Side-chain swaps in a minibinder against a rubredoxin-like domain-containing protein

The target was a rubredoxin-like domain-containing protein from Bacteroidota.

Target sequence: MVTPHYTEEYYCTKCKESKNRFDVDKTWICPVCGSYVHIRIITEDKDQACIRILPKDLKPDDYILMNRNDQYRQIFAVKELDDKIQLNVEKYGSWRIPKNMYVLKLIGGWYIKKAGGKL

Starting binder sequence: NPVTKDDMEYAMTILSWIYLFYEDFMEKAEDYINRGDYEGLRDHIKNFIYFVMDQLYLIYERLFLR

A model of the two together, with the target as the first chain:
């Protein structure tokens, strides 16, 4: 199986600093200020800014990745079930996921280079 | 680094996400088969494979690369 070619970088816009993956990977919020950590998704086809968000906080017209090699998909509806959240997802249909499963949401193109980048 | 209880709980949580997504995957796969849409089924399988790879990589990084 071919390994996907991608990397992730983490940044807090309020603190204006890069974050270490292992300091943020349980909650995906900045431990200092509590804002969503901006995640740079870099693949052959993408250099985009995302957040990881709980499905209850998604809204219609948000765009998500079901995986990092996927195209962005529009969310058409968010519906709370007893033990899951149902997302109605462009070109997938109904996606019933655990309430604690983080989802990648698109917030824009990437705007900040990682500290220590080289030319 | 020594593995902690928190590291294993993190891994087991992500494994549960894979398990639950497999149920959703199979339901839709049956629909593709019933319609005879085998190109759609192939794309559906690819989506599942990459989802699982993404989750397994999070586990691997936490348990072995920290």
């Amino acid at each position: 199986m071919v390994t996907p070619h991608y990397t992730e970088e983490y940044y807090c816009t309020k603190c204006k600093e890069s974050k270490n993956r292992f300091d943020v990977d349980k909650t995906w919020i900045c431990p200092v200020c509590g804002s969503y950590v901006h995640i740079r998704i870099i693949t052959e086809d993408k250099d985009q800014a995302c957040i990881r968000i709980l499905p209850k906080d998604l809204k219609p017209d948000d765009y998500i990745l079901m995986n990092r090699n996927d195209q962005y998909r529009q969310i058409f509806a968010v519906k709370e079930l007893d033990d899951k959240i149902q997302l109605n997802v462009e070109k997938y249909g109904s996606w019933r996921i655990p309430k604690n499963m983080y989802v990648l949401k698109l917030i824009g193109g990437w705007y900040i280079k990682k500290a220590g980048g080289k030319l | 680094n020594p593995v902690t209880k928190d590291d294993m709980e993190y891994a087991m949580t992500i494994l549960s996400w894979i398990y639950l997504f497999y149920e959703d995957f199979m339901e839709k796969a049956e629909d593709y088969i019933n319609r005879g849409d085998y190109e759609g089924l192939r794309d559906h399988i690819k989506n599942f494979i990459y989802f699982v790879m993404d989750q397994l990589y999070l586990i691997y990084e936490r348990l072995f690369l920290r």

All structures and all verdicts on binding below came from computation, and none was measured in an experiment.

1. Swapping aspartate 24 to tyrosine in the binder's first helix and methionine 53 to valine in its second reduced predicted binding. Asp24 had hydrogen-bonded to target Tyr92, whereas Tyr24 bonded to target Ser94 and the Trp95 backbone. The shorter Val53 gave up the packing against target Pro4, and binder Glu23 lost its salt bridge to target Lys84. The new bonds apparently did not cover these losses. The starting sequence remained the template, the best design so far and the base for further swaps.

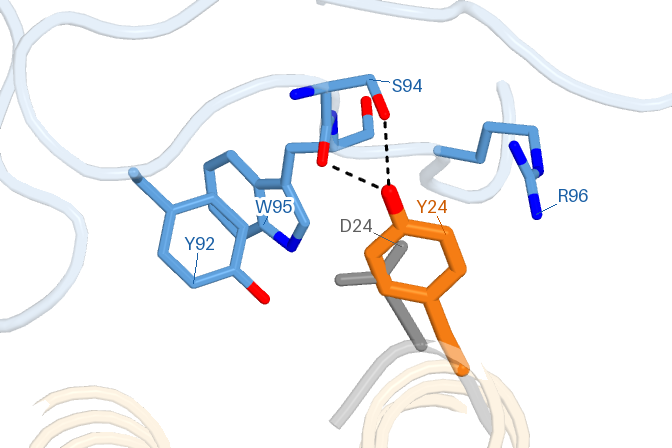
Aspartate 24 to tyrosine, with the old side chain in gray, the new one in orange, and target Tyr92, Ser94, Trp95 and Arg96 in blue. Each close-up shows one of several predicted models, with close polar atoms joined by dashes; the discussion ignores those that don't recur across predictions.

2. With tyrosine 10 changed to valine in the first helix, the design was predicted to bind more weakly than the template. Tyr10 had formed a hydrogen bond with target Arg21 and rested against Asp25, while Val10 touched only target Lys26. Valine has neither the reach nor the hydroxyl of tyrosine, which probably made it a poorer partner for this charged patch.

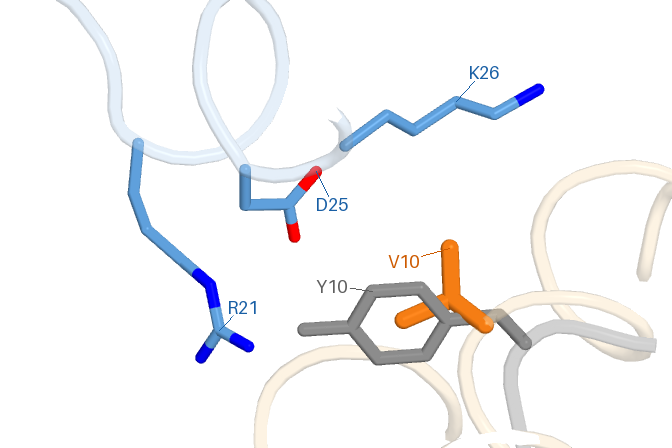
Tyrosine 10 to valine, beside target Arg21, Asp25 and Lys26.

3. Two first-helix swaps, aspartate 6 to tryptophan and tryptophan 17 to valine, made the design less likely to bind, by the model. Trp6 lay against target Lys26 but could not replace the aspartate's salt bridge. Val17 still met target Pro98 and Met101, but the indole's packing and hydrogen bond with Asn100 were gone. Binder Tyr10 also let go of target Arg21 and Asp25. Each swap removed a polar interaction, so either could have been responsible.

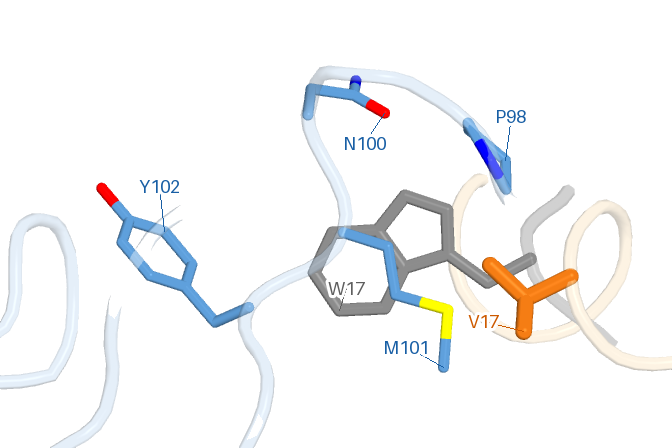
Tryptophan 17 to valine, with target Pro98, Asn100, Met101 and Tyr102.

4. The single swap of lysine 28 to glutamine, in the first helix, was predicted to diminish binding. Gln28 kept the contact with target Tyr92 and the hydrogen bond to the Ser94 backbone, but no longer packed against Ser94. Binder Phe21 also parted from target Tyr92. Although binder Asp24 gained a salt bridge to target Arg96, the longer, charged lysine seemed the better fit along this strand.

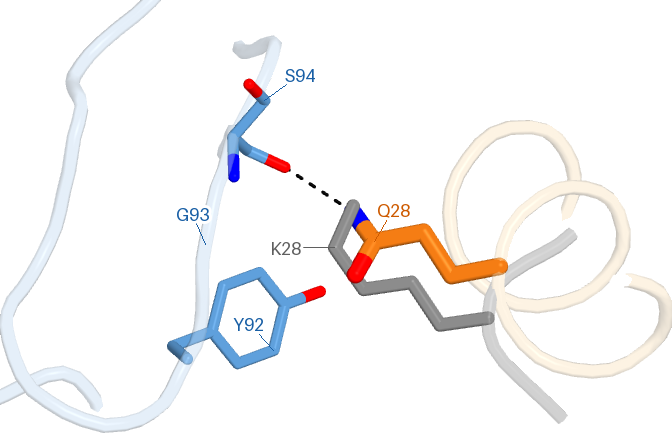
Lysine 28 to glutamine, next to target Tyr92, Gly93 and Ser94.

5. Changing tyrosine 10 to glutamate and lysine 28 to methionine gave a design that was far inferior by the score. Glu10 found no lasting partner, perhaps because its negative charge was unwelcome near target Asp25. Met28 still leaned on target Tyr92 but, lacking an amine, made no hydrogen bond to the Ser94 backbone. Both positions had proved sensitive on their own, so the large drop plausibly reflected losses at both.

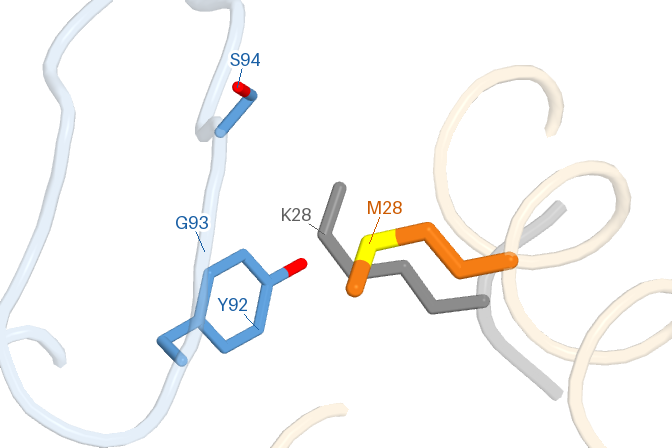
Lysine 28 to methionine, next to target Tyr92, Gly93 and Ser94.

6. After phenylalanine 21 was swapped to tyrosine in the first helix and aspartate 54 to valine in the second, predicted binding was sharply reduced. The binder could not be placed reliably, so its new contacts were unknown. In the template, Phe21 sat against target Tyr92 and Trp95, while Asp54 touched target Asn67 and held Arg68 by a salt bridge and a hydrogen bond to its backbone. A valine side chain can form neither bond, making it a plausible cause, though the added hydroxyl at position 21 could also have contributed.

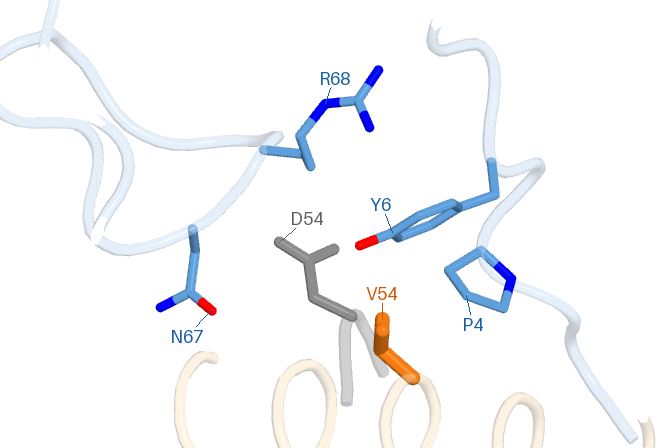
Aspartate 54 to valine, with target Pro4, Tyr6, Asn67 and Arg68.

7. Swapping glutamate 30 to arginine in the first helix and valine 52 to alanine in the second improved predicted binding. Neither position touched the target consistently, before or after, so the contacts did not explain the gain. The change in charge or alanine's greater preference for helices might have acted indirectly. This design became the template, carrying Arg30 and Ala52 forward.

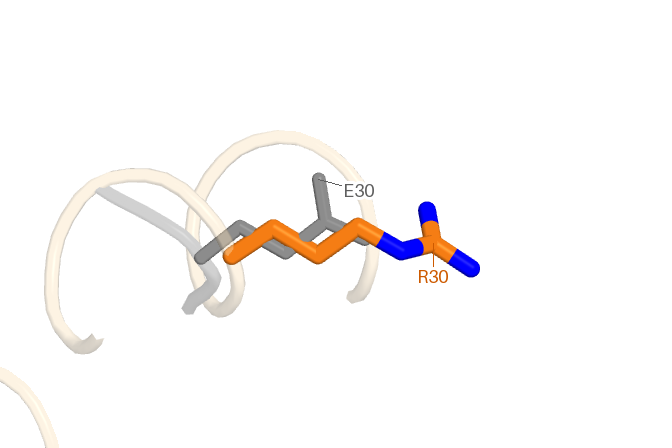
Glutamate 30 to arginine, with no target residue near enough to draw.

8. With phenylalanine 21 changed to arginine and second-helix histidine 44 to glutamine, predicted binding was essentially unchanged. Arg21 stayed against target Tyr92 and Trp95, losing Met66 but adding a hydrogen bond to Tyr92. Gln44 touched that tyrosine as His44 had. Elsewhere, binder Glu27 lost its salt bridge to target Arg96. Arginine can lie flat against aromatic rings, which may have let it stand in for phenylalanine. Neither swap was kept.

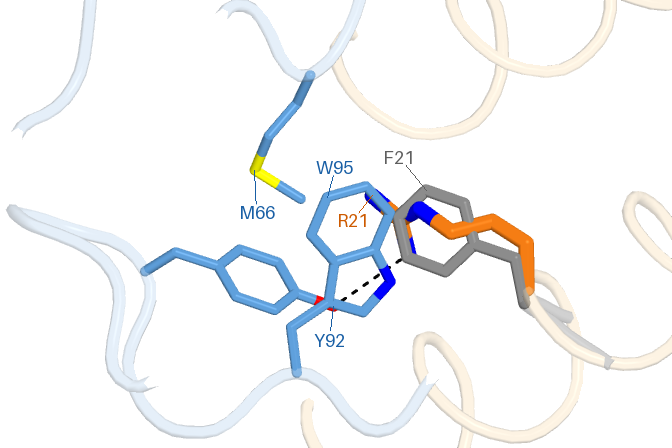
Phenylalanine 21 to arginine, among target Met66, Tyr92 and Trp95.

9. A design with leucine 58 changed to valine in the second helix and arginine 66 to phenylalanine at the binder's tail was much less likely to bind, by the model. The Leu58 backbone had hydrogen-bonded to target Arg21, which Val58 only grazed. Phe66 preserved the contact with target Phe22. Binder Asp6 lost target Lys26, and binder Tyr10 lost target Arg21 and Asp25. This whole end of the interface appeared to loosen, possibly because beta-branched valine suits a helix poorly, though neither swap was tested alone.

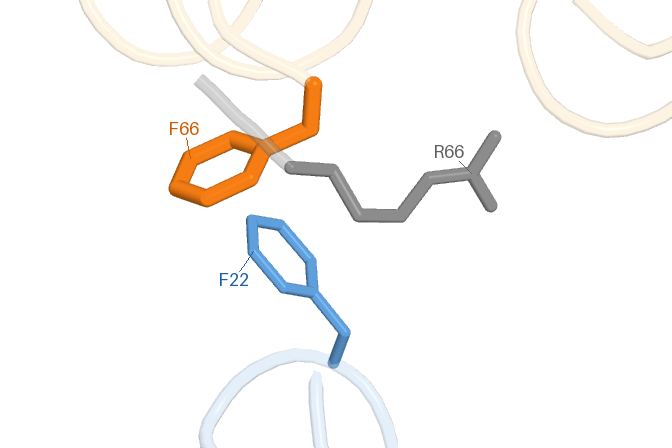
Arginine 66 to phenylalanine, beside target Phe22.

10. Together, glutamate 27 to arginine in the first helix and tyrosine 57 to serine in the second were predicted to diminish binding. Arg27 gained hydrogen bonds to target Ser94, but replaced the salt bridge to target Arg96 with a contact between like charges. Tyr57 had packed against and hydrogen-bonded to target His5, whereas the small Ser57 merely brushed Pro4, Tyr6 and Arg68. This design alone could not separate the charge reversal from the loss of the ring.

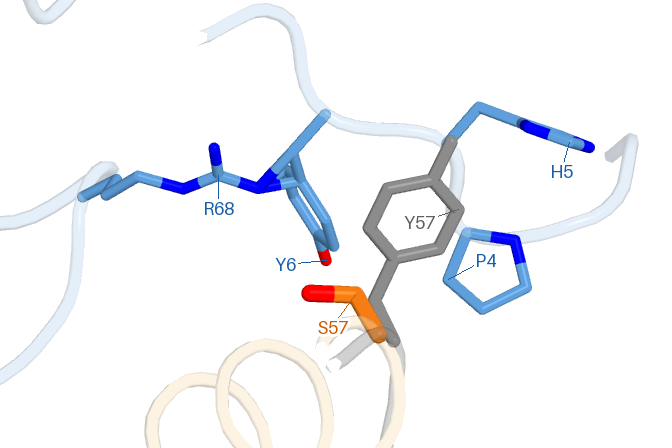
Tyrosine 57 to serine, with target Pro4, His5, Tyr6 and Arg68.

11. Swapping leucine 20 to methionine in the first helix and phenylalanine 51 to leucine in the second left predicted binding about level. Met20 kept target Pro98 and also reached Lys84, while Leu51 kept target Trp95 but lost Met101. Binder Phe21 shifted onto that methionine, leaving target Met66, Tyr92 and Trp95. Gains and losses in packing may have cancelled, and the template stood.

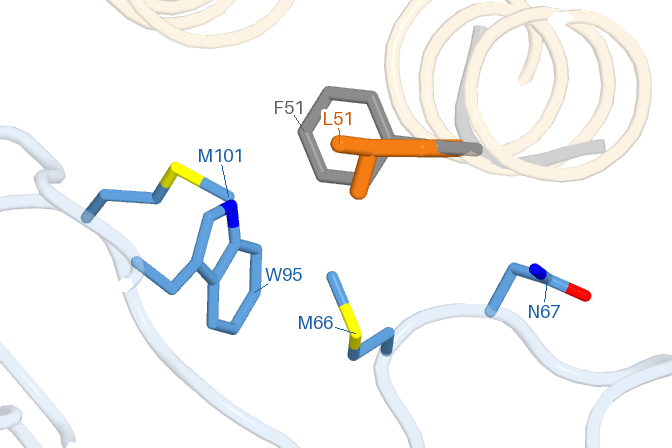
Phenylalanine 51 to leucine, with target Met66, Asn67, Trp95 and Met101.

12. When phenylalanine 51 to leucine was paired with tyrosine 57 to methionine, the design was inferior by the score. Leu51 again lost target Met101, and binder Phe21 shifted as before. Met57 touched target Pro4 in place of the tyrosine's packing and hydrogen bond with His5. Both designs lacking Tyr57 had fallen behind, which suggested that its ring was useful, although each carried a second swap.

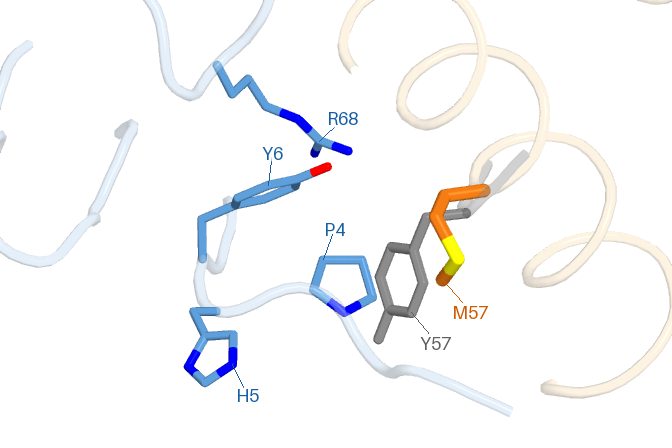
Tyrosine 57 to methionine, with target Pro4, His5, Tyr6 and Arg68.

13. On its own, phenylalanine 21 to threonine was predicted to boost binding. The phenyl ring had pressed against target Met66, Tyr92 and Trp95, while Thr21 only skimmed Ile97, Pro98 and Met101. However, the backbone of binder Leu20 gained a hydrogen bond to target Lys84, and binder Asp24 came to rest against target Arg96. A smaller side chain may have let this stretch of helix settle more favorably. Thr21 joined the template.

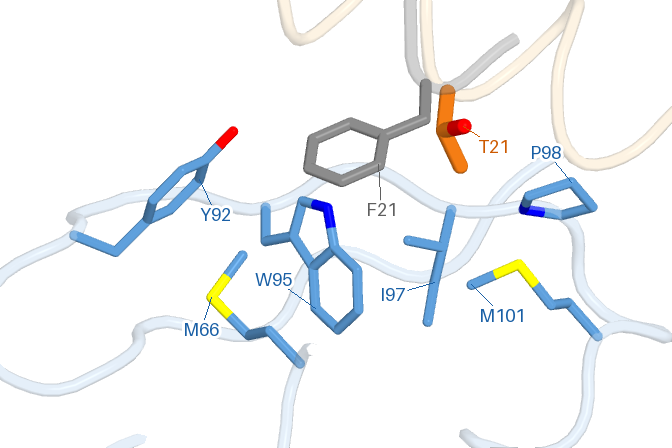
Phenylalanine 21 to threonine, among target Met66, Tyr92, Trp95, Ile97, Pro98 and Met101.

14. Two second-helix swaps, histidine 44 to glutamine and leucine 56 to arginine, gave a design predicted to bind more weakly. Gln44 kept the contact with target Tyr92. Leu56 had lightly touched target Met1, and Arg56 found no stable partner. The clearer loss was at binder Asp24, which gave up its packing with target Trp95 and its hydrogen bonds to Tyr92 and the Arg96 backbone. The local contacts did not show which swap caused that shift.

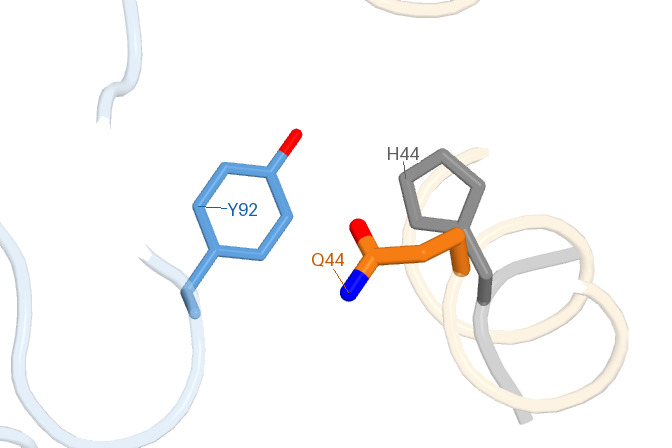
Histidine 44 to glutamine, beside target Tyr92.

15. Changing glutamine 55 to lysine in the second helix made no appreciable difference to predicted binding. Gln55 had no persistent contact, whereas Lys55 lay against target Met101, presumably through the hydrocarbon part of its side chain. Binder Asp24 meanwhile lost its packing with target Arg96. The exchange seemed even, and the swap was not adopted.

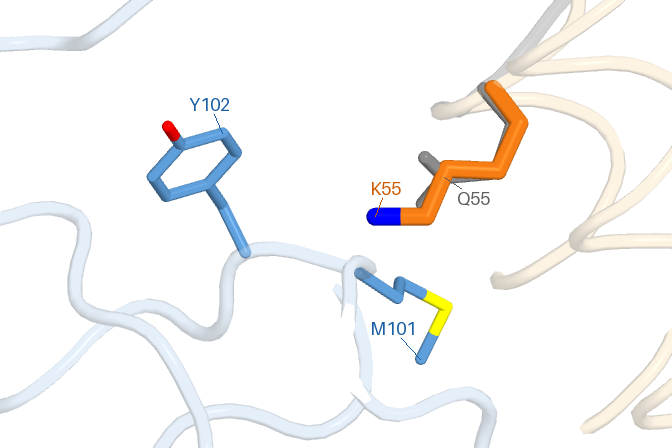
Glutamine 55 to lysine, near target Met101 and Tyr102.

16. With glutamate 9 swapped to lysine in the first helix, the design was about as likely to bind as the template, by the model. Neither side chain engaged the target in a lasting way. That probably explained why a full charge reversal was tolerated right beside the sensitive binder Tyr10. The template kept Glu9.

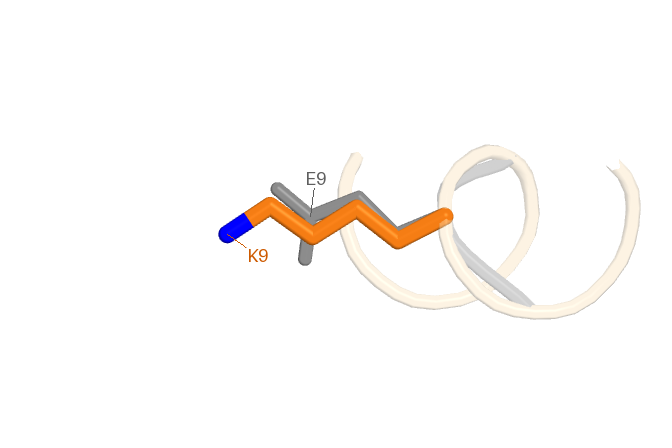
Glutamate 9 to lysine, with no target residue close enough to show.

17. The first-helix pair of tyrosine 19 to glutamate and glutamate 27 to arginine was predicted to bind more tightly. Position 19 had no regular target partner in either form. Arg27 again gave up the salt bridge, lay against target Arg96 despite their like charges, and hydrogen-bonded to the side chain and backbone of Ser94. Binder Lys28 moved its hydrogen bond from the backbone of target Ser94 to that of Tyr92, while binder Asp24 lost its bond to Tyr92. Binder Arg62 gained one to the backbone of target Phe22. The result hinted that Ser57 had been the liability in design 10, but Arg27 could not be credited apart from Glu19. Both entered the template.

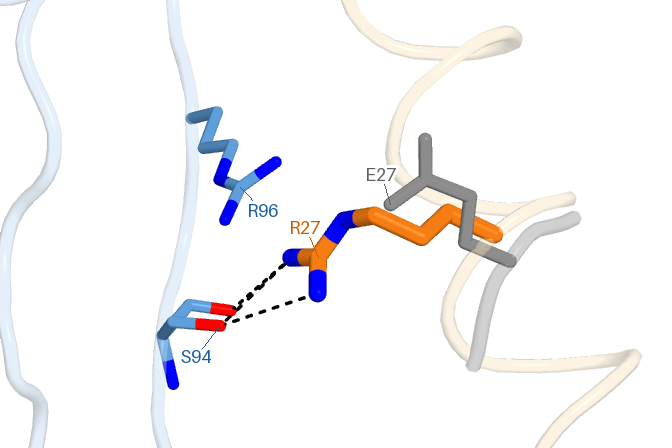
Glutamate 27 to arginine, with target Ser94 and Arg96.

18. Swapping tyrosine 57 to tryptophan left the design comparable to the template by the score. By this stage Tyr57 rested on target Pro4 and Tyr6, and Trp57 instead covered Met1, Thr3 and Pro4. Binder Tyr10 and Glu61 lost their packing with target Lys26 and Phe22, respectively. Either large aromatic ring seemed able to serve against the target's N-terminal loop, and Tyr57 stayed.

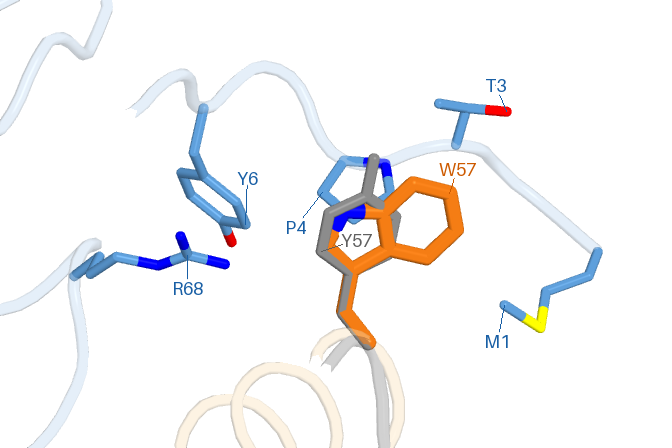
Tyrosine 57 to tryptophan, with target Met1, Thr3, Pro4, Tyr6 and Arg68.

19. After arginine 66 was changed to glutamine at the binder's tail, predicted binding held about steady. Gln66 lay against target Phe22 just as Arg66 had, so the contact apparently did not need a positive charge. The swap was not carried forward.

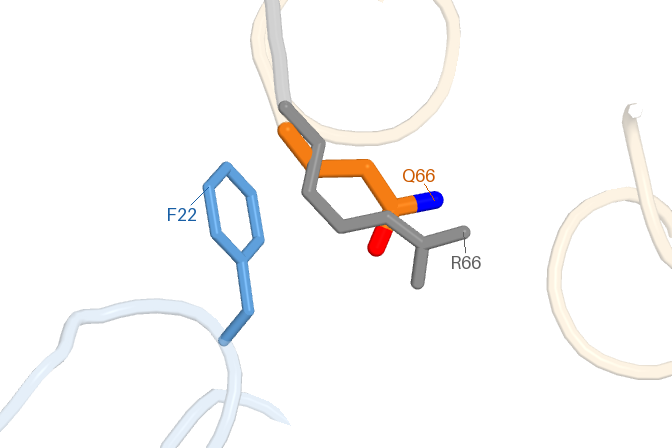
Arginine 66 to glutamine, beside target Phe22.

The best design overall was design 17: NPVTKDDMEYAMTILSWIELTYEDFMRKARDYINRGDYEGLRDHIKNFIYFAMDQLYLIYERLFLR

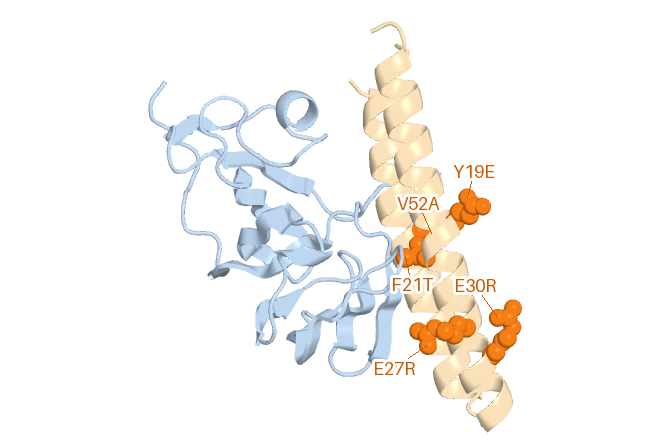
The whole final complex, with the target in pale blue, the binder in pale orange and the side chains that differ from the start as orange spheres.

This design was far superior to the start by the score. It carried tyrosine 19 to glutamate, phenylalanine 21 to threonine, glutamate 27 to arginine, glutamate 30 to arginine and valine 52 to alanine. Only the threonine's benefit was isolated, and positions 19, 30 and 52 made no consistent contact with the target.

On the binder's first helix, the predictions favored a long side chain able to hydrogen-bond at position 28, with lysine ahead of glutamine beside target Tyr92. They preferred tyrosine at 10 for target Arg21, Asp25 and Lys26, and a small threonine over phenylalanine at 21. Evidence from paired swaps was less certain, but supported an acidic Asp6 for target Lys26, the large indole of Trp17 for target Pro98, Asn100 and Met101, and polar Asp24 and Arg27 along the target strand bearing Ser94 and Arg96.

On the second helix, again with paired swaps as the main evidence, the predictions favored an acid at 54 for target Arg68, a large aromatic at 57 near target Pro4, and leucine at 58 beside target Arg21. Binder Phe51 supplied hydrophobic packing against target Trp95 and Met101. Binder Glu23, Glu61 and Arg62 formed salt bridges with target Lys84, Arg21 and Asp25, respectively, but were never varied. The changes to avoid, by the model, were mostly those that shortened these contacting side chains or stripped away their hydrogen bonds, as in the designs with valine at 10, 17, 54 or 58, or serine at 57.